Editing a minibinder against a muconolactone isomerase domain

The target is a muconolactone isomerase domain-containing protein from Actinomycetota.

Target sequence: MNPFMVVATFKPGTHMPDVFAVVPEEQERVRQLQAEGRVNTVYLATAARQTVFLESFGNDIDDVLAMVNTLPMAKWWDIDVFPLNPPA

Starting binder sequence: SLEILTEDEFLFRLLFILNQARVPGEDIVKIVDLIQKGDEKSFKEAARMIAEAVVKSGSKQLVEDFKELIERVKNPILKKALKEALEEYEKAQ

Predicted starting complex, target first:
Amino acid sequence: MNPFMVVATFKPGTHMPDVFAVVPEEQERVRQLQAEGRVNTVYLATAARQTVFLESFGNDIDDVLAMVNTLPMAKWWDIDVFPLNPPA
Amino acid sequence: SLEILTEDEFLFRLLFILNQARVPGEDIVKIVDLIQKGDEKSFKEAARMIAEAVVKSGSKQLVEDFKELIERVKNPILKKALKEALEEYEKAQ
Repeated sequence: MNPFMVVATFKPGTHMPDVFAVVPEEQERVRQLQAEGRVNTVYLATAARQTVFLESFGNDIDDVLAMVNTLPMAKWWDIDVFPLNPPA
Repeated sequence: SLEILTEDEFLFRLLFILNQARVPGEDIVKIVDLIQKGDEKSFKEAARMIAEAVVKSGSKQLVEDFKELIERVKNPILKKALKEALEEYEKAQ
């Protein structure tokens, strides 16, 4: 599988109490994906961007995007998927 | 930044802090439910839960991140409850 960085930004106007309500399901799904080797580290990014970074692994961008959309919080995100290359 | 946060901005940053303190998701939900109730008793209970988790994490950086967050809280009753709870748990170390 190939490495990707997923950049998930909460949409403007997101009602955060609704997001908090799914935290247990989100944590469980993240654990499953980590156990499968599909997600490694999850970073909650700067407060100014309301952004989550997911170090992810998959066959291609569409495969990784489909995986991220299985997360309970994905419905509140604008999702960008970036293929990663090691530095030369 | 020392800018006052909206409630949603505060909750997003709180989610970061509680995740870093390894708070179980069920307790995270309870904390937000208490904040949503909005009365002083509920704020004090939420504040104690947050401060206990942050201090027990053993992370000095997380305590400093929490102190910065407290200063940006809009609601003065919640802000005071958070400050008092943090001071209480720091002294107990």

All structures and outcomes described here are predicted by a model, and none has been measured in an experiment.

Design 1. What does Asp8Leu, in the binder's first helix, do to the starting design? Result: It ranks far worse, and the start remains the working design. Binder Asp8 rests against target Met16 and hydrogen-bonds to its backbone, whereas the leucine variant cannot be placed reliably on the target. A leucine side chain cannot make that bond, so the edit may remove a polar anchor that helps position the helix.

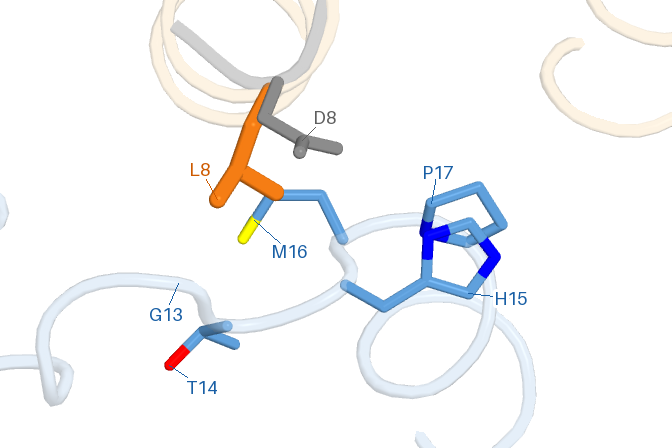
Asp8Leu overlaid on the earlier pose, with the old side chain gray, the new one orange and target residues Gly13 to Pro17 blue. Throughout, dashed lines are the polar contacts of just the one model drawn; the text follows the consensus of the predictions, so the two can differ.

Design 2. How does Val32His, in the second helix, fare? Result: It ranks far better and becomes the working design. Histidine lies against target Pro17 and Phe20, as valine did, but its longer, flat side chain may fit those rings more closely. Elsewhere, binder Leu15 reaches target Val23, the backbone of the binder's own Val23 gains a hydrogen bond to target Gln27, and binder Gln36 leaves target Pro17.

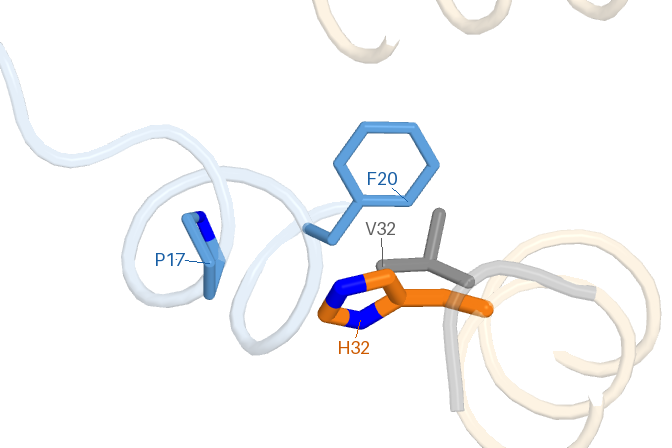
Val32His beside target Pro17 and Phe20.

Design 3. What follows from Leu11Arg + Ile28Ser, one edit in each of those helices? Result: The pair is predicted to be very damaging and is dropped. Arg11 keeps leucine's contacts with target Met16 and Pro17 but loses Phe20, while Ser28 only grazes target Phe20 and Val23, where isoleucine sat. Binder Asp8 and Asn19 also lose their hydrogen bonds to the target. Both edits take hydrophobic cover from target Phe20, a plausible cause, though their effects cannot be separated.

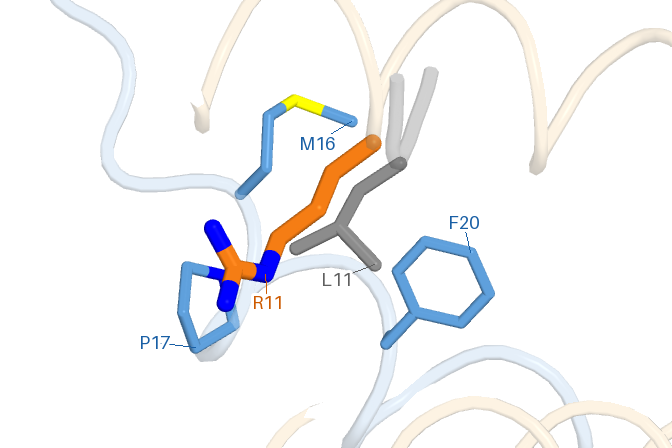
Leu11Arg with target Met16, Pro17 and Phe20.

Design 4. How do the same positions respond to Leu11Val + Ile28Lys? Result: This design ranks far worse, and neither edit is kept. The model finds no dependable arrangement of the complex, so there are no new contacts to compare. Binder Leu11 and Ile28 both meet target Phe20 in the working design, and shortening one while charging the other probably suits that nonpolar patch poorly.

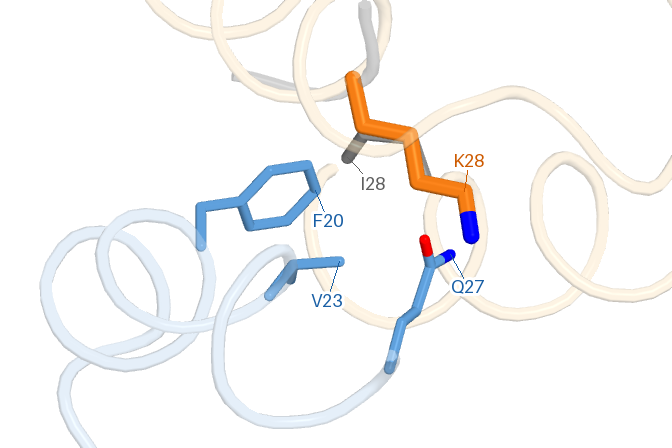
Ile28Lys overlaid on the earlier pose, near target Phe20, Val23 and Gln27.

Design 5. Where does Asn19Leu + Ile28Val rank? Result: It ranks better, and both edits enter the working design. In the first helix, Asn19 hydrogen-bonded to target Gln27, while Leu19 instead leans on target Leu44. Val28 preserves isoleucine's contacts with target Phe20 and Val23. Binder Phe16 gains target Gln50, and binder Leu15 loses target Val23. The new leucine pairing may help, but neither edit is tested alone.

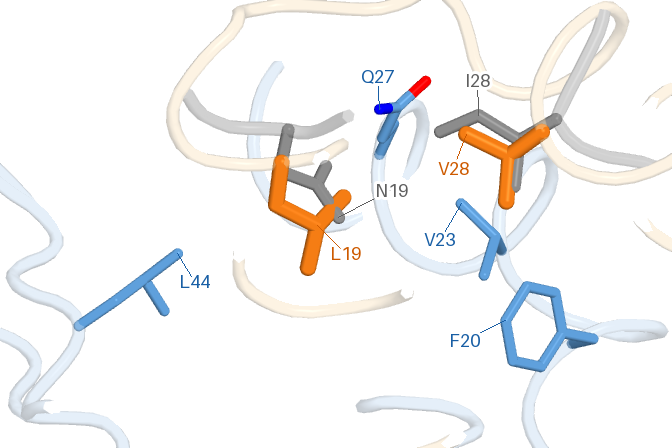
Asn19Leu + Ile28Val among target Phe20, Val23, Gln27 and Leu44.

Design 6. What is the effect of Val23His, in the binder's loop between these helices? Result: The edit is predicted to be strongly damaging and is discarded. Either residue hydrogen-bonds to target Gln27 through its backbone, so the contacts do not explain the outcome. Valine may matter for the shape of the binder's loop.

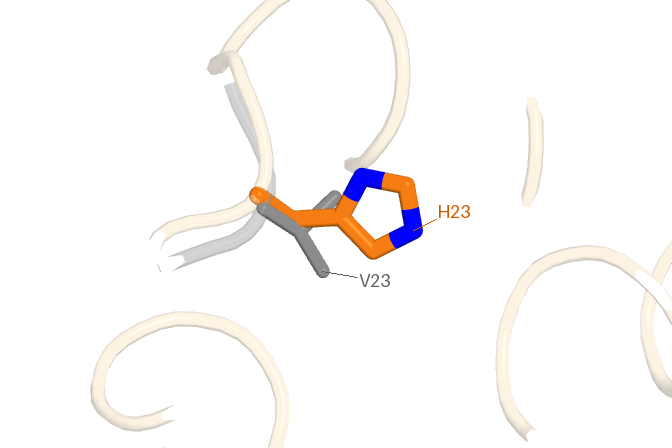
Binder edit Val23His, with no target residue near enough to draw.

Design 7. How does Leu11Glu + Leu18Ile, both in the first helix, compare with the working design? Result: It ranks far worse and is set aside. Leu11 spanned target Met16, Pro17 and Phe20, but Glu11 retains only Met16, and binder Asp8 loses its hold on that residue. Binder position 18 merely brushes target Phe20 before and after. A charge on a nonpolar patch seems the likelier cause, although Ile18 could contribute.

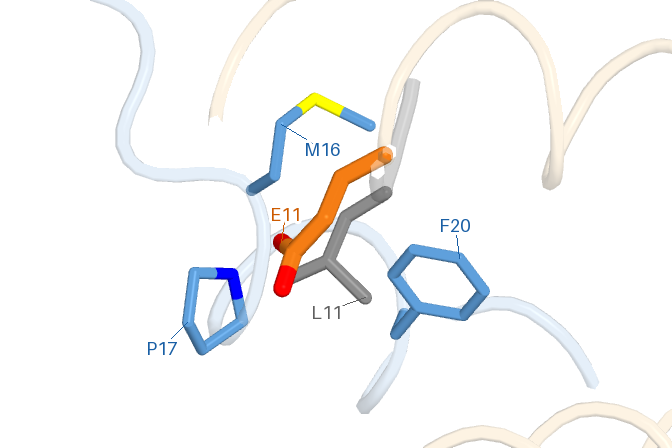
Leu11Glu facing target Met16, Pro17 and Phe20.

Design 8. What happens with Gln20His + Gly25Ile, on either side of the binder's loop? Result: The combination ranks far worse, leaving the working design unchanged. His20 keeps glutamine's contact with target Leu44 and adds a hydrogen bond to the backbone of target Ala45. Ile25 touches target Val23, Pro24 and Gln27, but the backbone hydrogen bonds from binder positions 23 and 25 to Gln27 disappear. Binder Val28 also loses target Val23, and binder Phe16 loses target Ala45. Bulk in place of glycine may hold the backbone away from the target, though His20 cannot be cleared of blame.

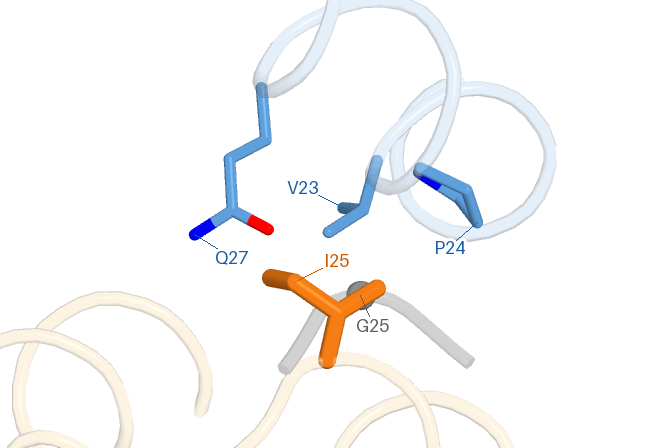
Gly25Ile next to target Val23, Pro24 and Gln27.

Design 9. What does His32Met do in the second helix? Result: It is predicted to be tolerated, ranking about the same, and His32 stays. Methionine covers the same target Pro17 and Phe20, which suggests that reach matters here more than a ring. Binder Asp8 loses its contact and hydrogen bond with target Met16, so that loss need not lower a design's rank.

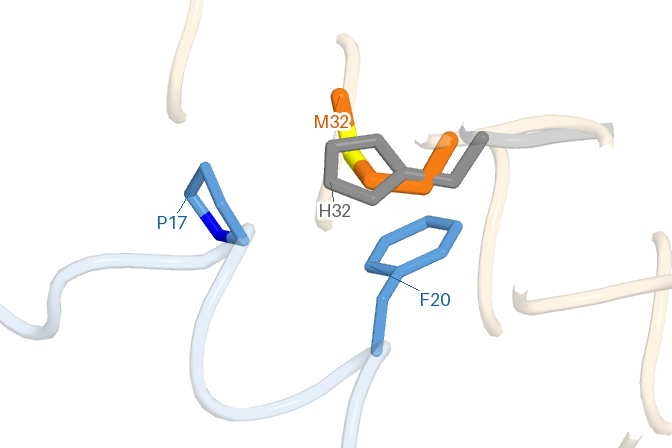
His32Met alongside target Pro17 and Phe20.

Design 10. How does the binder take Phe16Met, in its first helix? Result: The design ranks worse, so phenylalanine is retained. Binder Phe16 nestles among target Phe10, Leu44, Ala45, Ala47, Gln50 and Thr51, while methionine makes only slight contact with Leu44. A thin, flexible chain probably fills this site less well than a broad aromatic ring.

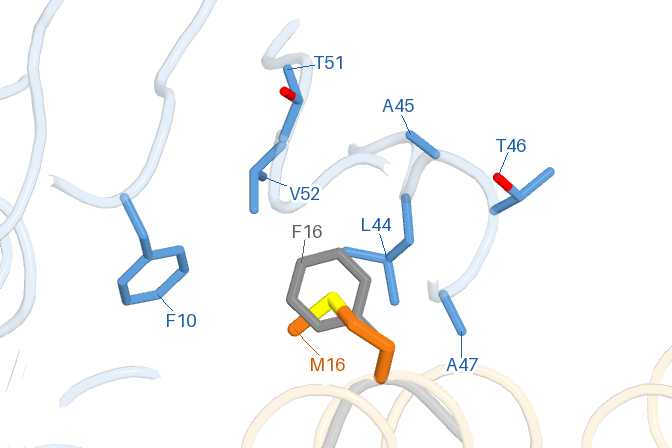
Phe16Met amid target Phe10, Leu44 to Ala47, Thr51 and Val52.

Design 11. What comes of His32Thr? Result: It is predicted to be highly damaging and is not carried forward. Threonine still meets target Pro17 and Phe20. Binder Val29 and Gln36 pick up target Ala21 and Pro17 respectively, but binder Val23 loses its backbone bond to target Gln27. This partly reverses the changes of design 2. Threonine is shaped much like the original valine, so short, beta-branched side chains appear to suit this position less than histidine or methionine.

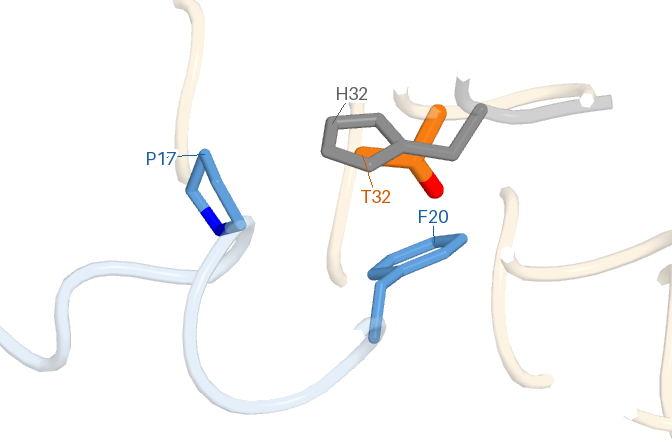
His32Thr with target Pro17 and Phe20.

Design 12. Where does Leu11Ile rank on its own? Result: It ranks far worse, and Leu11 stays. Isoleucine keeps target Met16 and Phe20 but misses Pro17, and binder Asp8 parts from target Met16. Because the two side chains are isomers and both hydrophobic, the result points to shape. Branching nearer the backbone may fit the patch, or the helix, less comfortably.

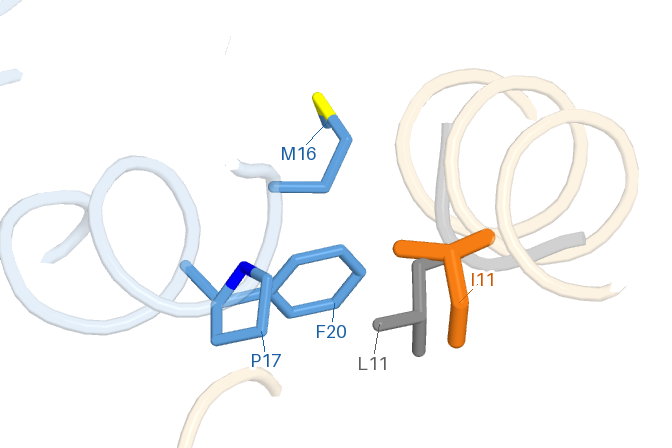
Leu11Ile near target Met16, Pro17 and Phe20.

Design 13. What is the outcome of Phe16Ile? Result: The edit is predicted to be damaging and is left out. In place of the ring's extensive contacts, isoleucine only skims target Leu44, Ala45 and Thr46, and binder Val23 loses its backbone bond to target Gln27. Together with design 10, this suggests that hydrophobicity alone cannot replace phenylalanine's size and shape.

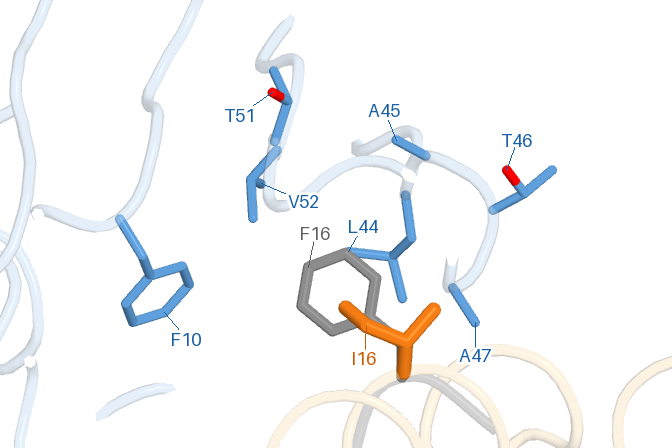
Phe16Ile among target Phe10, Leu44 to Ala47, Thr51 and Val52.

Design 14. How do the neighboring edits Leu11Gly + Phe12His fare? Result: Together they rank worse, and neither is adopted. His12 keeps phenylalanine's contacts with target Phe10, Met16 and Gln50, while Gly11 hardly reaches target Met16 and Phe20. Binder Asp8 loses target Met16, and binder Phe16 loses target Ala45. Binder Leu5 and Thr6 now meet target Pro17, with Leu5 also reaching target Phe20. These contacts, or His12 itself, may partly offset the missing leucine.

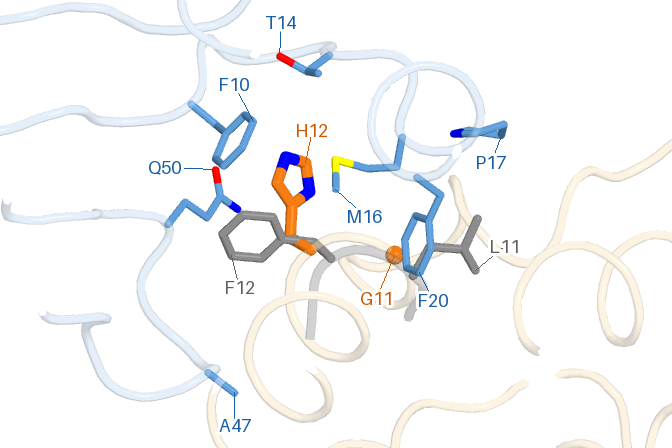
Leu11Gly + Phe12His with target residues including Phe10, Met16, Pro17, Phe20 and Gln50.

Design 15. What does Phe12Glu do by itself? Result: It is predicted to be strongly advantageous and joins the working design. Glutamate lies against target Phe10, Met16 and Gln50, as phenylalanine did. Around it, binder Arg13 gains target Gln50, binder Leu15 gains target Phe10, and binder Gln20 moves from target Leu44 to Thr46. Binder Leu19 loses target Leu44, and binder Phe16 loses target Ala45. The slimmer side chain may let the helix settle differently, its methylene groups keeping nonpolar contact while its charged tip suits the surroundings of target Gln50.

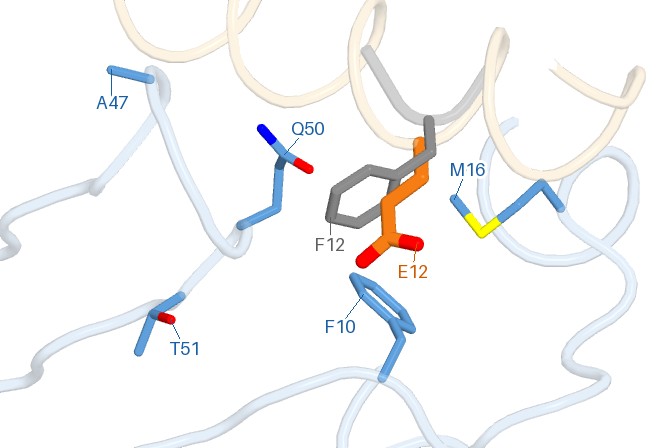
Phe12Glu with target Phe10, Met16, Ala47, Gln50 and Thr51.

Design 16. How does Leu2Pro + Gln20Ala compare? Result: It ranks about level with the working design, which is kept. Binder position 2, in a loop near the chain's start, has no lasting target contact with either residue. Gln20 rested on target Thr46, whereas Ala20 only brushes target Leu44 and Thr46. The glutamine contact therefore seems to contribute little.

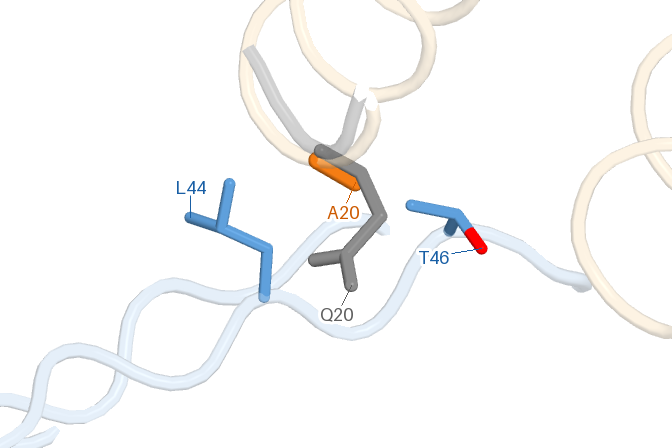
Gln20Ala beside target Leu44 and Thr46.

Design 17. What about Gln20Ala + Asp65Glu, which involves the fourth helix? Result: The pair is predicted to be tolerated, with no clear gain, and is not taken forward. Ala20 again makes only faint contact. Like aspartate, Glu65 hydrogen-bonds to target Thr46 and touches both it and Ala47, so either acid appears able to reach. Binder Arg13 loses target Gln50 and binder Leu14 loses target Phe20, at no evident cost.

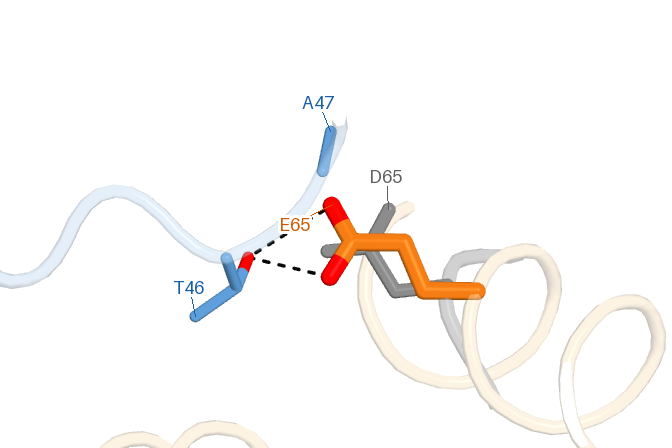
Asp65Glu next to target Thr46 and Ala47.

Design 18. What follows from Glu12Asp + Leu15Phe, in the first helix? Result: The design ranks far worse and is rejected. Asp12 keeps target Met16 but loses Phe10 and Gln50. Leu15 touched target Phe10 and Phe20, while Phe15 meets target Met16, Pro17 and Phe20. The binder shifts: its Asp8 and Leu11 leave target Met16, and its Phe16 gains target Met16 and Thr46. The shorter acid, the bulkier ring or both may push the helix out of its earlier fit.

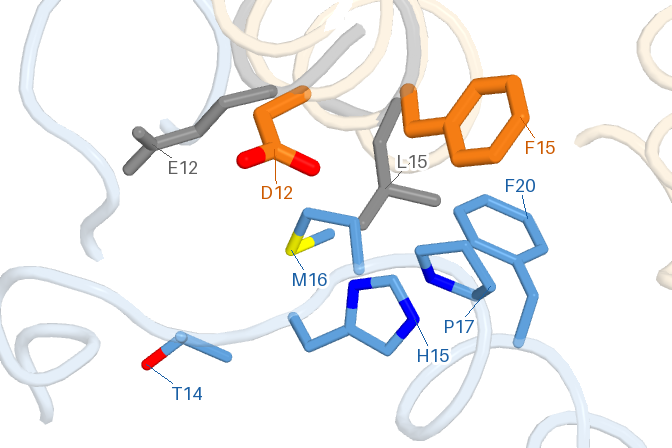
Glu12Asp + Leu15Phe, with the old binder overlaid on the new pose, near target Thr14 to Pro17 and Phe20.

Design 19. What is the effect of Glu68Asp, in the fourth helix? Result: It ranks about the same, and Glu68 is retained. Glutamate scarcely reaches target Ala47, and aspartate makes no consistent target contact. The position probably lies too far toward the edge of the interface for this shortening to matter.

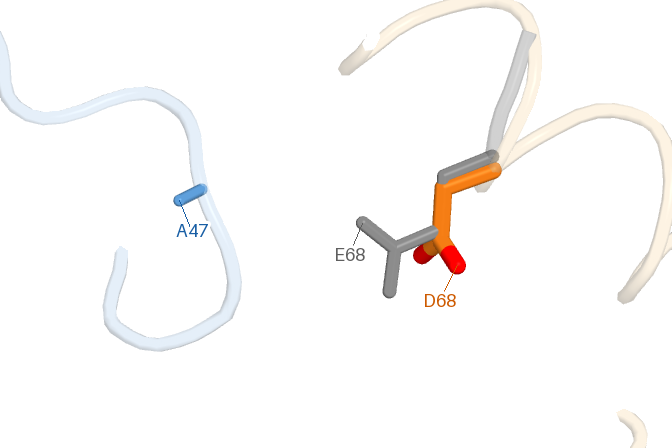
Glu68Asp near target Ala47.

The best design overall is design 15, which carries Phe12Glu + Asn19Leu + Ile28Val + Val32His. It ranks far better than the start, and its interface is predicted with confidence.

Final binder sequence: SLEILTEDEFLERLLFILLQARVPGEDVVKIHDLIQKGDEKSFKEAARMIAEAVVKSGSKQLVEDFKELIERVKNPILKKALKEALEEYEKAQ

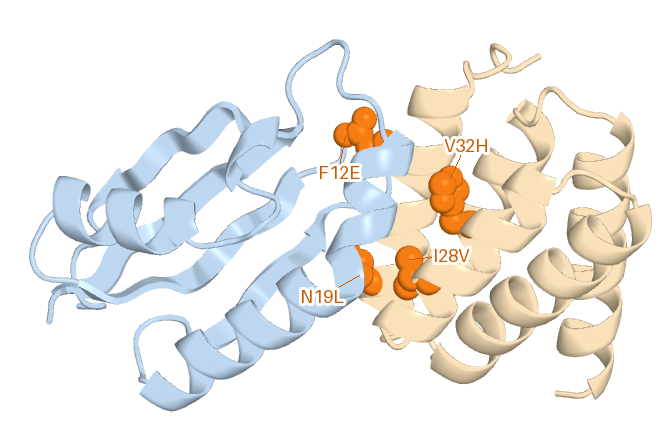
The whole final complex, with the target pale blue, the binder pale orange and side chains that differ from the start as orange spheres.

The predictions favor a binder whose first two helices cover the target's nonpolar stretch of Met16, Pro17, Phe20 and Val23. On the binder, that means leucine at 11, a hydrophobic residue such as valine at 28, and histidine or methionine rather than valine or threonine at 32. Toward target Phe10, Leu44 and Gln50, they favor phenylalanine at binder position 16, with glutamate over phenylalanine at 12. Binder Leu19 arrives in an advantageous pair, but its contact with target Leu44 does not persist.

The favored polar contacts run from binder Asp8 to the backbone of target Met16, from the backbone of binder Val23 and Gly25 to target Gln27, and from an acid at binder position 65 to target Thr46. Binder positions 2, 20 and 68 appear to accept proline, alanine and aspartate respectively. The predictions argue against leucine at 8, isoleucine at 11, methionine or isoleucine at 16, and histidine at 23. With less certainty, because the edits come in pairs, they also disfavor charged or smaller residues at 11, polar ones at 28, a shorter acid at 12, and added bulk at 15 or 25.